# Shaping a nanobody against bacterial polyribonucleotide nucleotidyltransferase

The surface covered by this nanobody ran along an exposed strand of bacterial polyribonucleotide nucleotidyltransferase and spread onto neighboring strands, loops and a short helical stretch. It mixed acidic side chains with hydrophobic ones.

The target sequence was: MDFGACVEILPGTEGLLHISQIAEERIANVTDVLKEGDELAVKVIEVDKTGRIRLSRKEVLIAQKAAKS

The starting nanobody was: QVQLVESGGGLVQAGDSLRVSCAGSGFTFSKAYLGWFRQAPGKEREFVASIFRYGLTEYADSVRGRFTISRDNAESMMYLQMNSLKPEDTAVYYCAAKEIPGNIVPIGAGFDYWGQGTQVTVSS

Structure prediction before any mutation:
């Protein structure tokens, strides 16, 4: 049962990559798309009041497609 | 030799609190991805909570707001504080560890080591 992935974006700094933010398409299982130790580009989309960092790969993919066109 | 040993389980009444503990040895505890799982009779083992190297936590929806995972790297201990317990929380609780996680770790997956479990029973 997977909710997404934990990503160390800098030494000592971790953020949540929620399953809905992994790709533009719907993902049934995180492990179908992500493997432990993958290198992925992610973007910080929110830091909440408690300091939790929320990440998106989906937004990076959208931006990459826009740059190609 | 890697060992994970749970303790602190028991019989409690609905609404009570209970803290279960996990002692880790034989690996670099402070760098590990750690988690709690549980298995009720007749059901598959399910994710309860996890805590990353630097303290990022995640919880199953069924326990969010009631359970708190924590770690004490100096003592090589992980804890699960369980508040507002319900009969549905009755299960064997297992601690788990991934010794050397990468920079991207799917939540609730990839654990290398498992404890033997501690029974938590919540009566109505």
């Amino acid at each position: 049962m997977d909710f997404g992935a934990c990503v160390e974006i800098l030494p000592g700094t971790e953020g949540l990559l929620h399953i809905s933010q992994i790709a533009e398409e719907r993902i049934a299982n995180v492990t179908d798309v992500l493997k432990e130790g993958d290198e992925l580009a992610v973007k910080v989309i929110e830091v909440d009041k408690t300091g939790r960092i929320r990440l998106s790969r989906k937004e990076v993919l959208i931006a990459q497609k826009a740059a190609k066109s | 030799q890697v060992q994970l040993v749970e303790s602190g389980g028991g019989l409690v009444q609905a609404g009570d609190s209970l803290r279960v503990s996990c002692a880790g040895s034989g690996f670099t505890f402070s760098k590990a991805y750690l988690g709690w799982f549980r298995q009720a009779p007749g059901k598959e083992r399910e994710f309860v909570a996890s805590i990353f190297r630097y303290g990022l936590t995640e919880y199953a929806d069924s326990v969010r707001g009631r359970f708190t995972i924590s770690r004490d790297n100096a003592e090589s201990m992980m804890y699960l504080q369980m508040n507002s317990l319900k009969p549905e929380d009755t299960a064997v609780y297992y601690c788990a560890a991934k010794e050397i996680p990468g920079n991207i770790v799917p939540i609730g997956a990839g654990f290398d080591y498992w404890g033997q479990g501690t029974q938590v029973t919540v009566s109505s």

Every structure and effect described here was predicted by computer, and none was confirmed by experiment. Residues are numbered sequentially along each chain, without an antibody numbering scheme.

At the start, the nanobody's CDR3 loop paired its backbone with the target's G4, C6 and E8. Its CDR2 loop gathered around target E14 and reached target R52, while framework residue F47 rested against target M1 and F3. A script chose the substitutions, and each variant was built from and compared with the best design so far, called the parent sequence.

## CDR2 positions 52 and 54

The first variant combined F52L and Y54F in CDR2, and predicted binding was greatly reduced. In the parent sequence, binder F52 lay against target C6 and E14, while binder Y54 covered target G12 and E14. The variant could not be placed on the target with confidence, so its contacts offered no explanation, and neither substitution could be blamed alone.

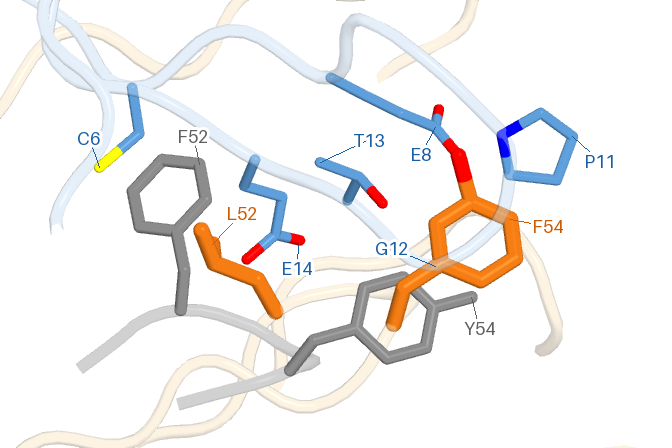
F52L and Y54F are shown near target C6, E8, G12 and E14, with old side chains in gray, new ones in orange and target residues in blue. In every panel, a dashed line is a polar contact in that particular model; the text follows the consensus of the predictions, so the two can differ.

## CDR3 position 104

I104W, in CDR3, greatly improved predicted binding. The isoleucine had touched target V7, D38 and L40. Tryptophan kept V7 and L40 and extended to the target's A5, V30, L34, K35 and E36. Its broad ring probably filled a largely hydrophobic space between strand and loop that isoleucine had only partly occupied.

CDR2 gained contacts too: binder F52 reached target V7 and E8, and binder Y54 formed a hydrogen bond to E8. This variant became the parent sequence.

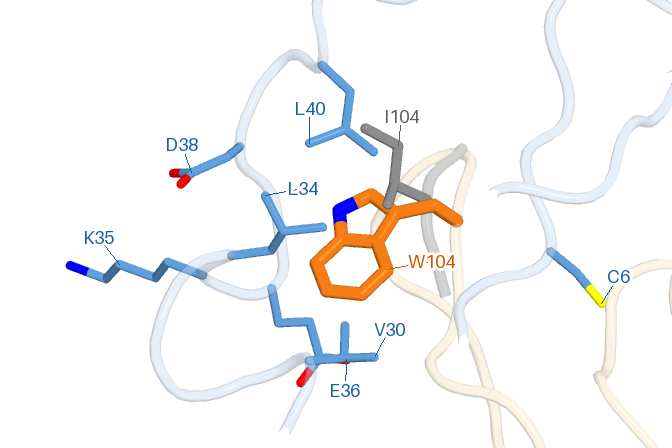
I104W is shown among target V30, L34, K35, E36 and L40.

## Around the target's E14 and E36

Pairing F52R in CDR2 with E99R in CDR3 was computed to be strongly unfavorable. Both arginines found salt bridges, position 52 with target E14 and the previously unengaged position 99 with target E36. However, the phenylalanine's packing against target C6, V7 and E8 disappeared, as did the backbone hydrogen bonds from binder R53 and Y54 to E14. Complementary charge apparently could not make up for the lost fit, and the pair was dropped.

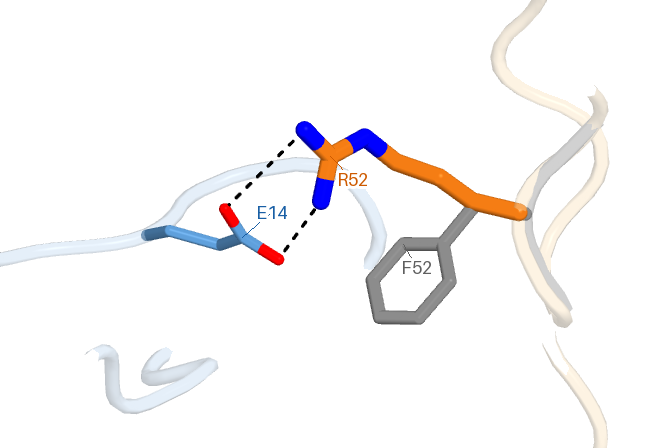
F52R is shown beside target E14, with the old binder laid onto the new pose.

Y54T, alone in CDR2, sharply reduced predicted binding. Tyrosine had spanned target E8, G12 and E14. Threonine still touched G12 and hydrogen bonded to E14, but it no longer reached E8, and the binder's neighboring F52, R53 and L56 also lost contacts. The large ring seemed to help seat the whole loop, so tyrosine stayed.

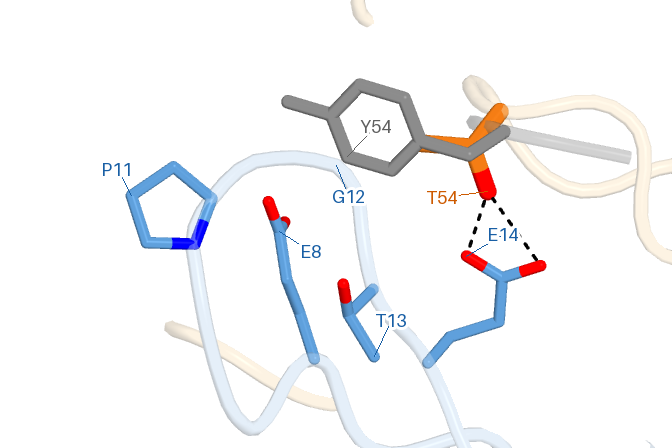
Y54T is shown with target E8, G12 and E14.

With K98T in CDR3, predicted binding was essentially unchanged. Lysine had formed a salt bridge with target E36, whereas threonine had no lasting contact with the target. The bridge probably contributed little, as is common where water competes for charged groups. The hydrogen bond from binder Y54 to target E8 also vanished without evident cost. The parent sequence kept K98.

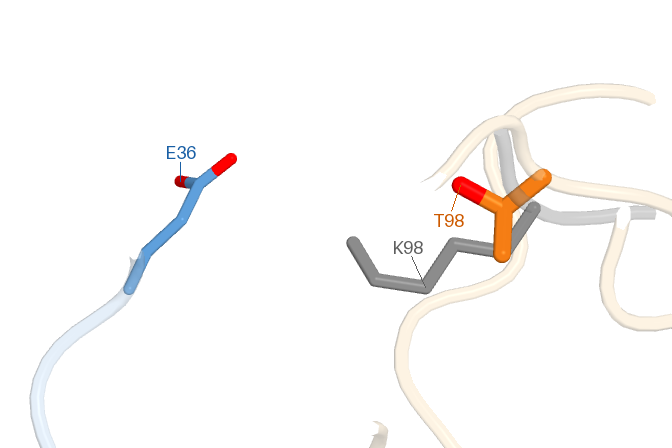
K98T is shown next to target E36.

The CDR2 substitution L56K was predicted to be very harmful. Leucine had nestled against target C6, E14 and G15. Lysine retained C6 and E14 but lost G15, and it made no salt bridge despite the nearby glutamate. Backbone hydrogen bonds from binder R53 to target E14 and from binder T57 to target R52 were lost as well. The site appeared to suit a hydrophobic side chain, and leucine was retained.

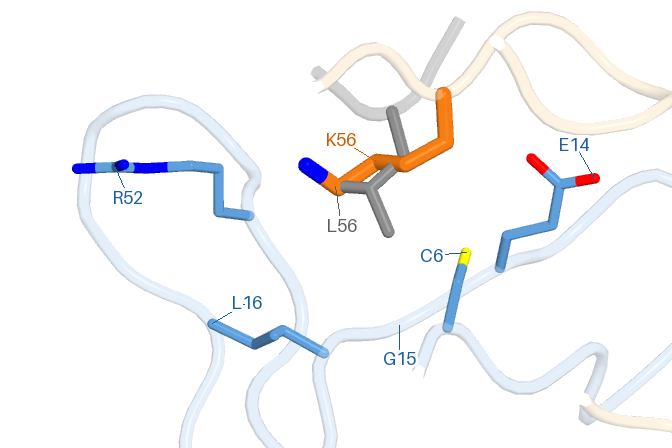
L56K is shown with target C6, E14, G15 and R52.

## CDR3 between the strand and the opposite loop

Together, the CDR3 substitutions P101Y and V105T improved predicted binding. Proline 101 had only grazed target E36, and tyrosine found no stable partner there. Threonine 105 preserved the valine's backbone pairing with target C6. Elsewhere, binder G55 gained a backbone hydrogen bond to target E14 and binder P106 met target E36, while binder Y54 lost its hydrogen bond to target E8.

These contacts did not clearly explain the gain or show which substitution produced it. Both were carried forward.

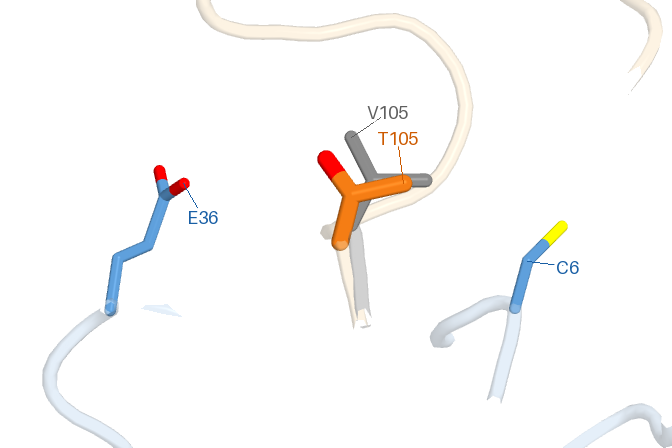
V105T is shown with target C6 and E36.

P106I, at the next CDR3 position, was computed to be favorable. Proline had contacted target V30 and E36. Isoleucine kept both, added target L34 and made a backbone hydrogen bond to E36, which now also accepted a hydrogen bond from binder T105. Proline has no backbone NH to donate, so replacing it plausibly gave the glutamate a new partner while extending the hydrophobic contact. I106 joined the parent sequence.

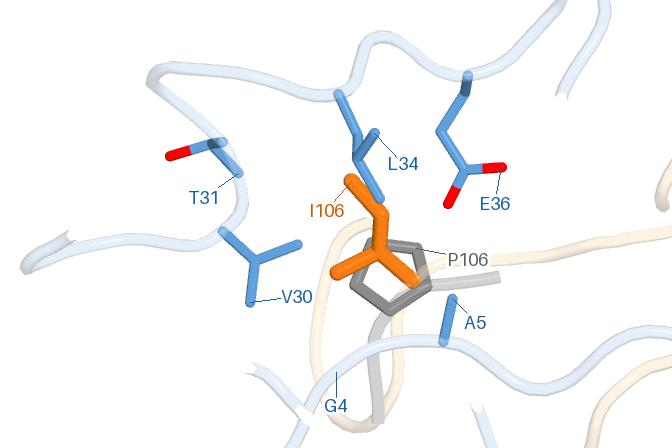
P106I is shown among target V30, T31, L34 and E36.

## Both loops together

A variant carrying E58W in CDR2 and I106F in CDR3 had reduced predicted binding. Glutamate 58 had leaned on target F3 and formed a salt bridge with target R52, and tryptophan exchanged these for contact with target L16. Phenylalanine 106 kept the isoleucine's partners and added target T31, while binder F47 lost target F3. Either the missing charge pair or the extra bulk could have been responsible, and neither substitution was kept.

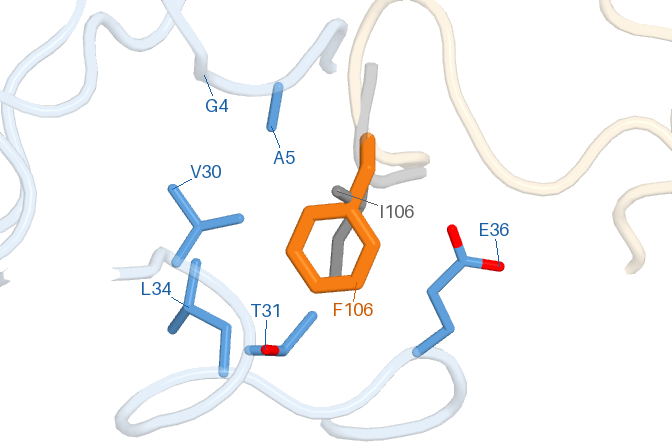
I106F is shown with target V30, T31, L34 and E36.

F52V in CDR2 with T105S in CDR3 was predicted to be highly harmful. Serine preserved both the backbone pairing with target C6 and the hydrogen bond to target E36. Valine held on to target C6 and E14 but fell short of V7 and E8, and binder R53 and G55 lost their backbone hydrogen bonds to E14. The contacts pointed toward position 52, although this paired change could not establish that. The parent sequence stood.

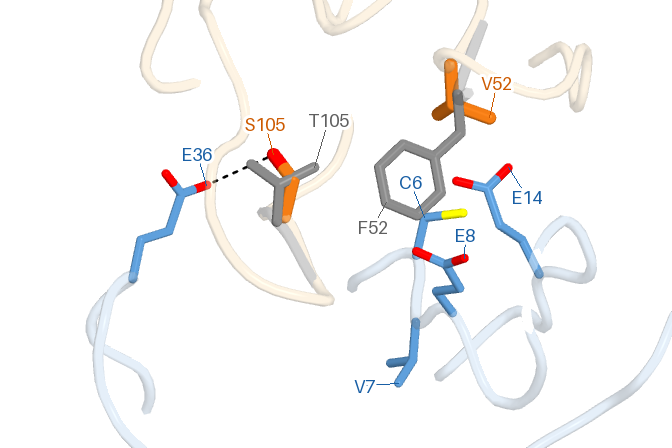
F52V and T105S are shown with target C6, V7, E8, E14 and E36.

## Beside the target's R52 and V30

T57G, in CDR2, was predicted to be harmless but brought no clear gain. Threonine had made a backbone hydrogen bond to target R52, whereas glycine only brushed that residue. The rest of the interface held, suggesting that this bond was dispensable. T57 remained in the parent sequence.

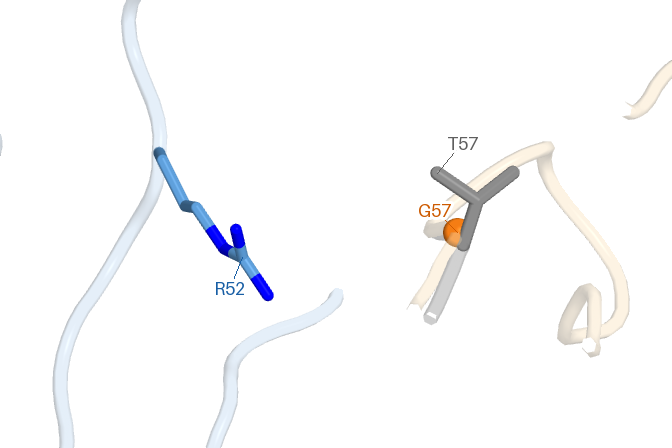
T57G is shown beside target R52.

In CDR3, I106L reduced predicted binding. Leucine kept the backbone hydrogen bond to target E36, but its side chain lay against target V30 and T31 and no longer packed against L34 or E36. Binder F47 and I107 also lost touch with target F3. Because leucine and isoleucine differ only in where they branch, shape seemed to matter beyond hydrophobicity. Isoleucine stayed.

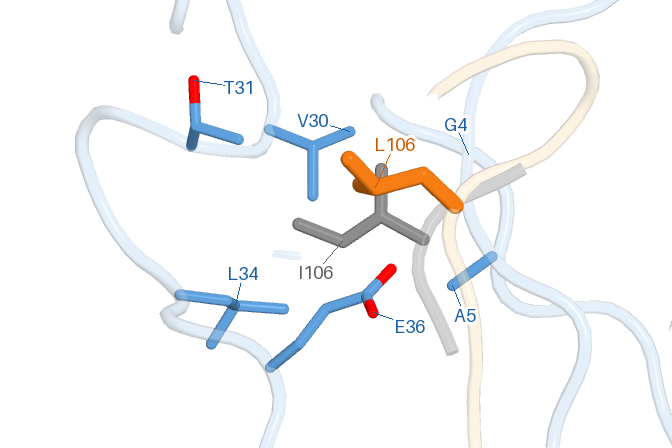
I106L is shown near target V30, T31, L34 and E36.

## Between the target's E8 and E14

Combining Y54T in CDR2 with N103G in CDR3 was computed to be very unfavorable. Glycine kept the backbone pairing with target E8 but gave up the asparagine's other contacts with that residue. Threonine again failed to reach E8, and binder G55 and L56 lost backbone hydrogen bonds to target E14. Y54T had already been very harmful alone in an earlier parent sequence, so the effect of N103G remained unknown. Both were discarded.

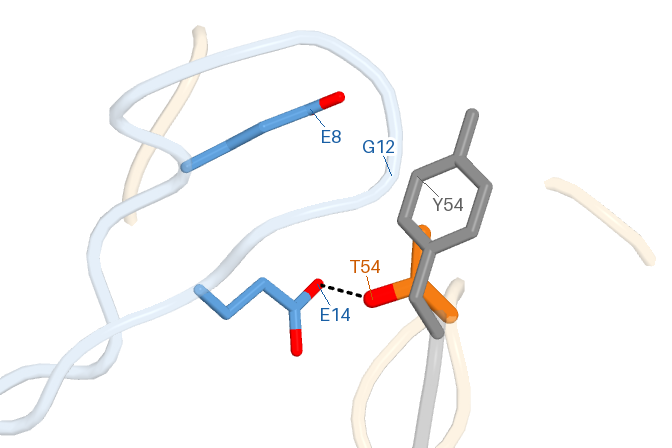
Y54T is shown alongside target E8, G12 and E14.

The CDR2 substitution R53K left predicted binding about the same. Lysine reproduced the arginine's salt bridge with target E8 and its backbone hydrogen bond to target E14. Either long, positively charged side chain apparently served here, and the parent sequence kept arginine.

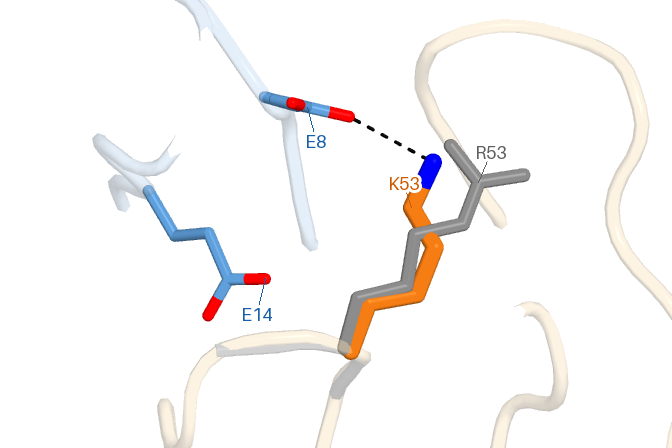
R53K is shown with target E8 and E14.

F52I, one position earlier in CDR2, greatly reduced predicted binding. Like valine, isoleucine touched target C6 and E14 but missed V7 and E8, and the backbone hydrogen bonds from binder R53 and G55 to E14 again disappeared. This time position 52 had changed alone. Hydrophobicity was evidently not enough, and the reach and flat face of the ring probably mattered. F52 was retained.

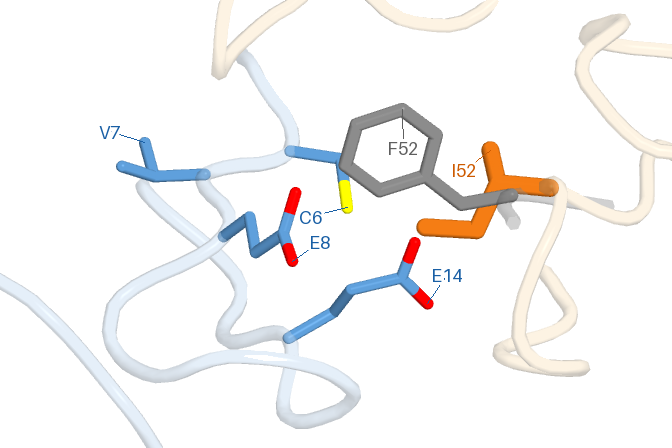
F52I is shown against target C6, V7, E8 and E14.

## Near the target's helix and N-terminal strand

I106Y, in CDR3, was predicted to be harmful. Tyrosine kept the packing with target V30, L34 and E36, added T31, and hydrogen bonded to the backbone of L34 and E36. The earlier bond from the binder's own backbone to E36 was absent. Broader contact did not help, perhaps because the ring fitted less comfortably than compact isoleucine, which stayed in place.

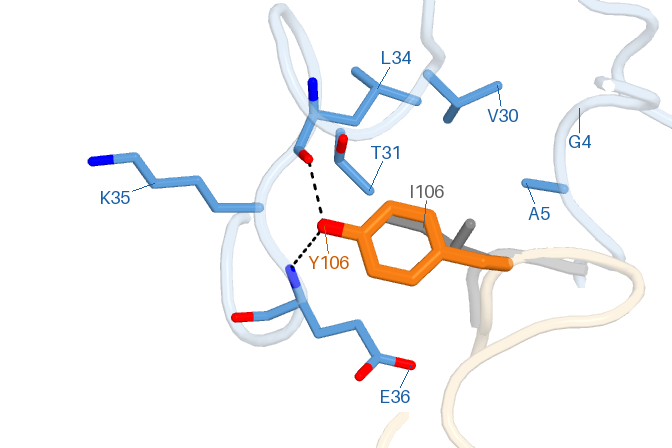
I106Y is shown among target V30, T31, L34, K35 and E36.

With L56S in CDR2 and I107P in CDR3, predicted binding was much reduced. Serine gained a hydrogen bond to target E14 but gave up the leucine's contact with target C6 and G15. Proline still touched target A5 and C6 but lost F3 and G4, including the backbone pairing with G4, as might be expected of a residue without an NH. Binder I106 also let go of target E36. Either substitution could have done the damage, and neither was adopted.

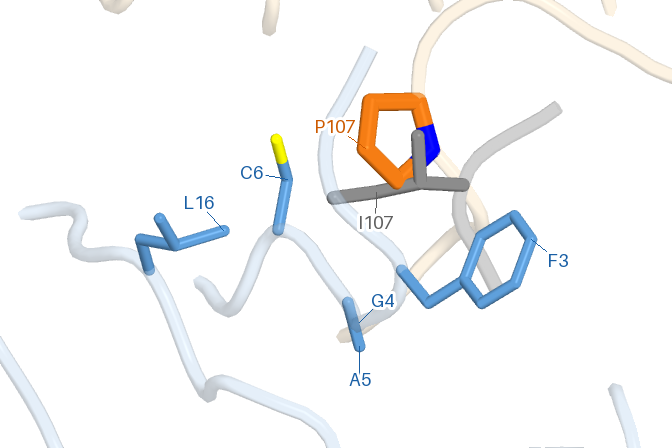
I107P is shown with target F3, G4, A5 and C6.

## The whole interface

The best design carried P101Y, I104W, V105T and P106I. Its predicted binding was greatly improved over the starting nanobody, and its interface was modelled with confidence.

Its sequence was: QVQLVESGGGLVQAGDSLRVSCAGSGFTFSKAYLGWFRQAPGKEREFVASIFRYGLTEYADSVRGRFTISRDNAESMMYLQMNSLKPEDTAVYYCAAKEIYGNWTIIGAGFDYWGQGTQVTVSS

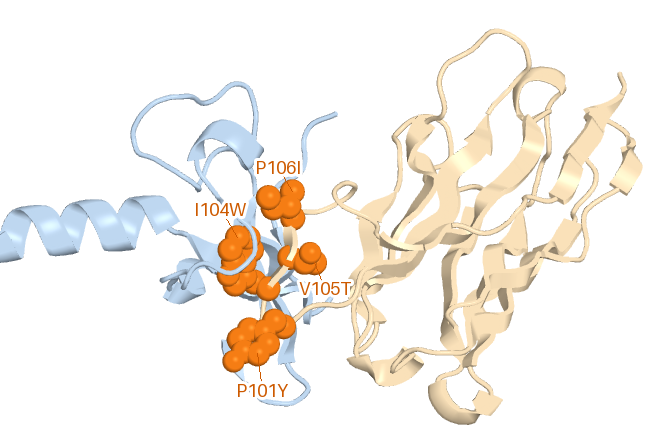
The final complex is shown with the target in pale blue, the binder in pale orange and the side chains that differ from the start as orange spheres.

## What this target wants from a binder

The predictions favored a CDR3 whose backbone at positions 103, 105 and 107 paired with target E8, C6 and G4. On that frame, tryptophan at 104 gave a large gain, apparently by filling the space around target V7, L34 and L40. Position 106 did best with isoleucine, which packed against target V30 and L34 and offered a backbone hydrogen bond to target E36. Threonine at 105 also bonded to E36, though its benefit was never separated from that of Y101.

In CDR2, the predictions favored aromatic rings at 52 and 54 and leucine at 56, which seemed to hold the loop's backbone around target E14. Arginine and lysine served about equally at 53, and binder positions 57 and 98 tolerated the smaller residues tried. Keeping binder E58 and I107 looked prudent, although each was changed only in a pair.

The changes to avoid were smaller side chains at 52 or 54, lysine at 56, and proline, leucine or tyrosine in place of isoleucine at 106. Despite the many acidic residues on this surface, the variants that traded hydrophobic packing for positive charge were computed to be strongly unfavorable.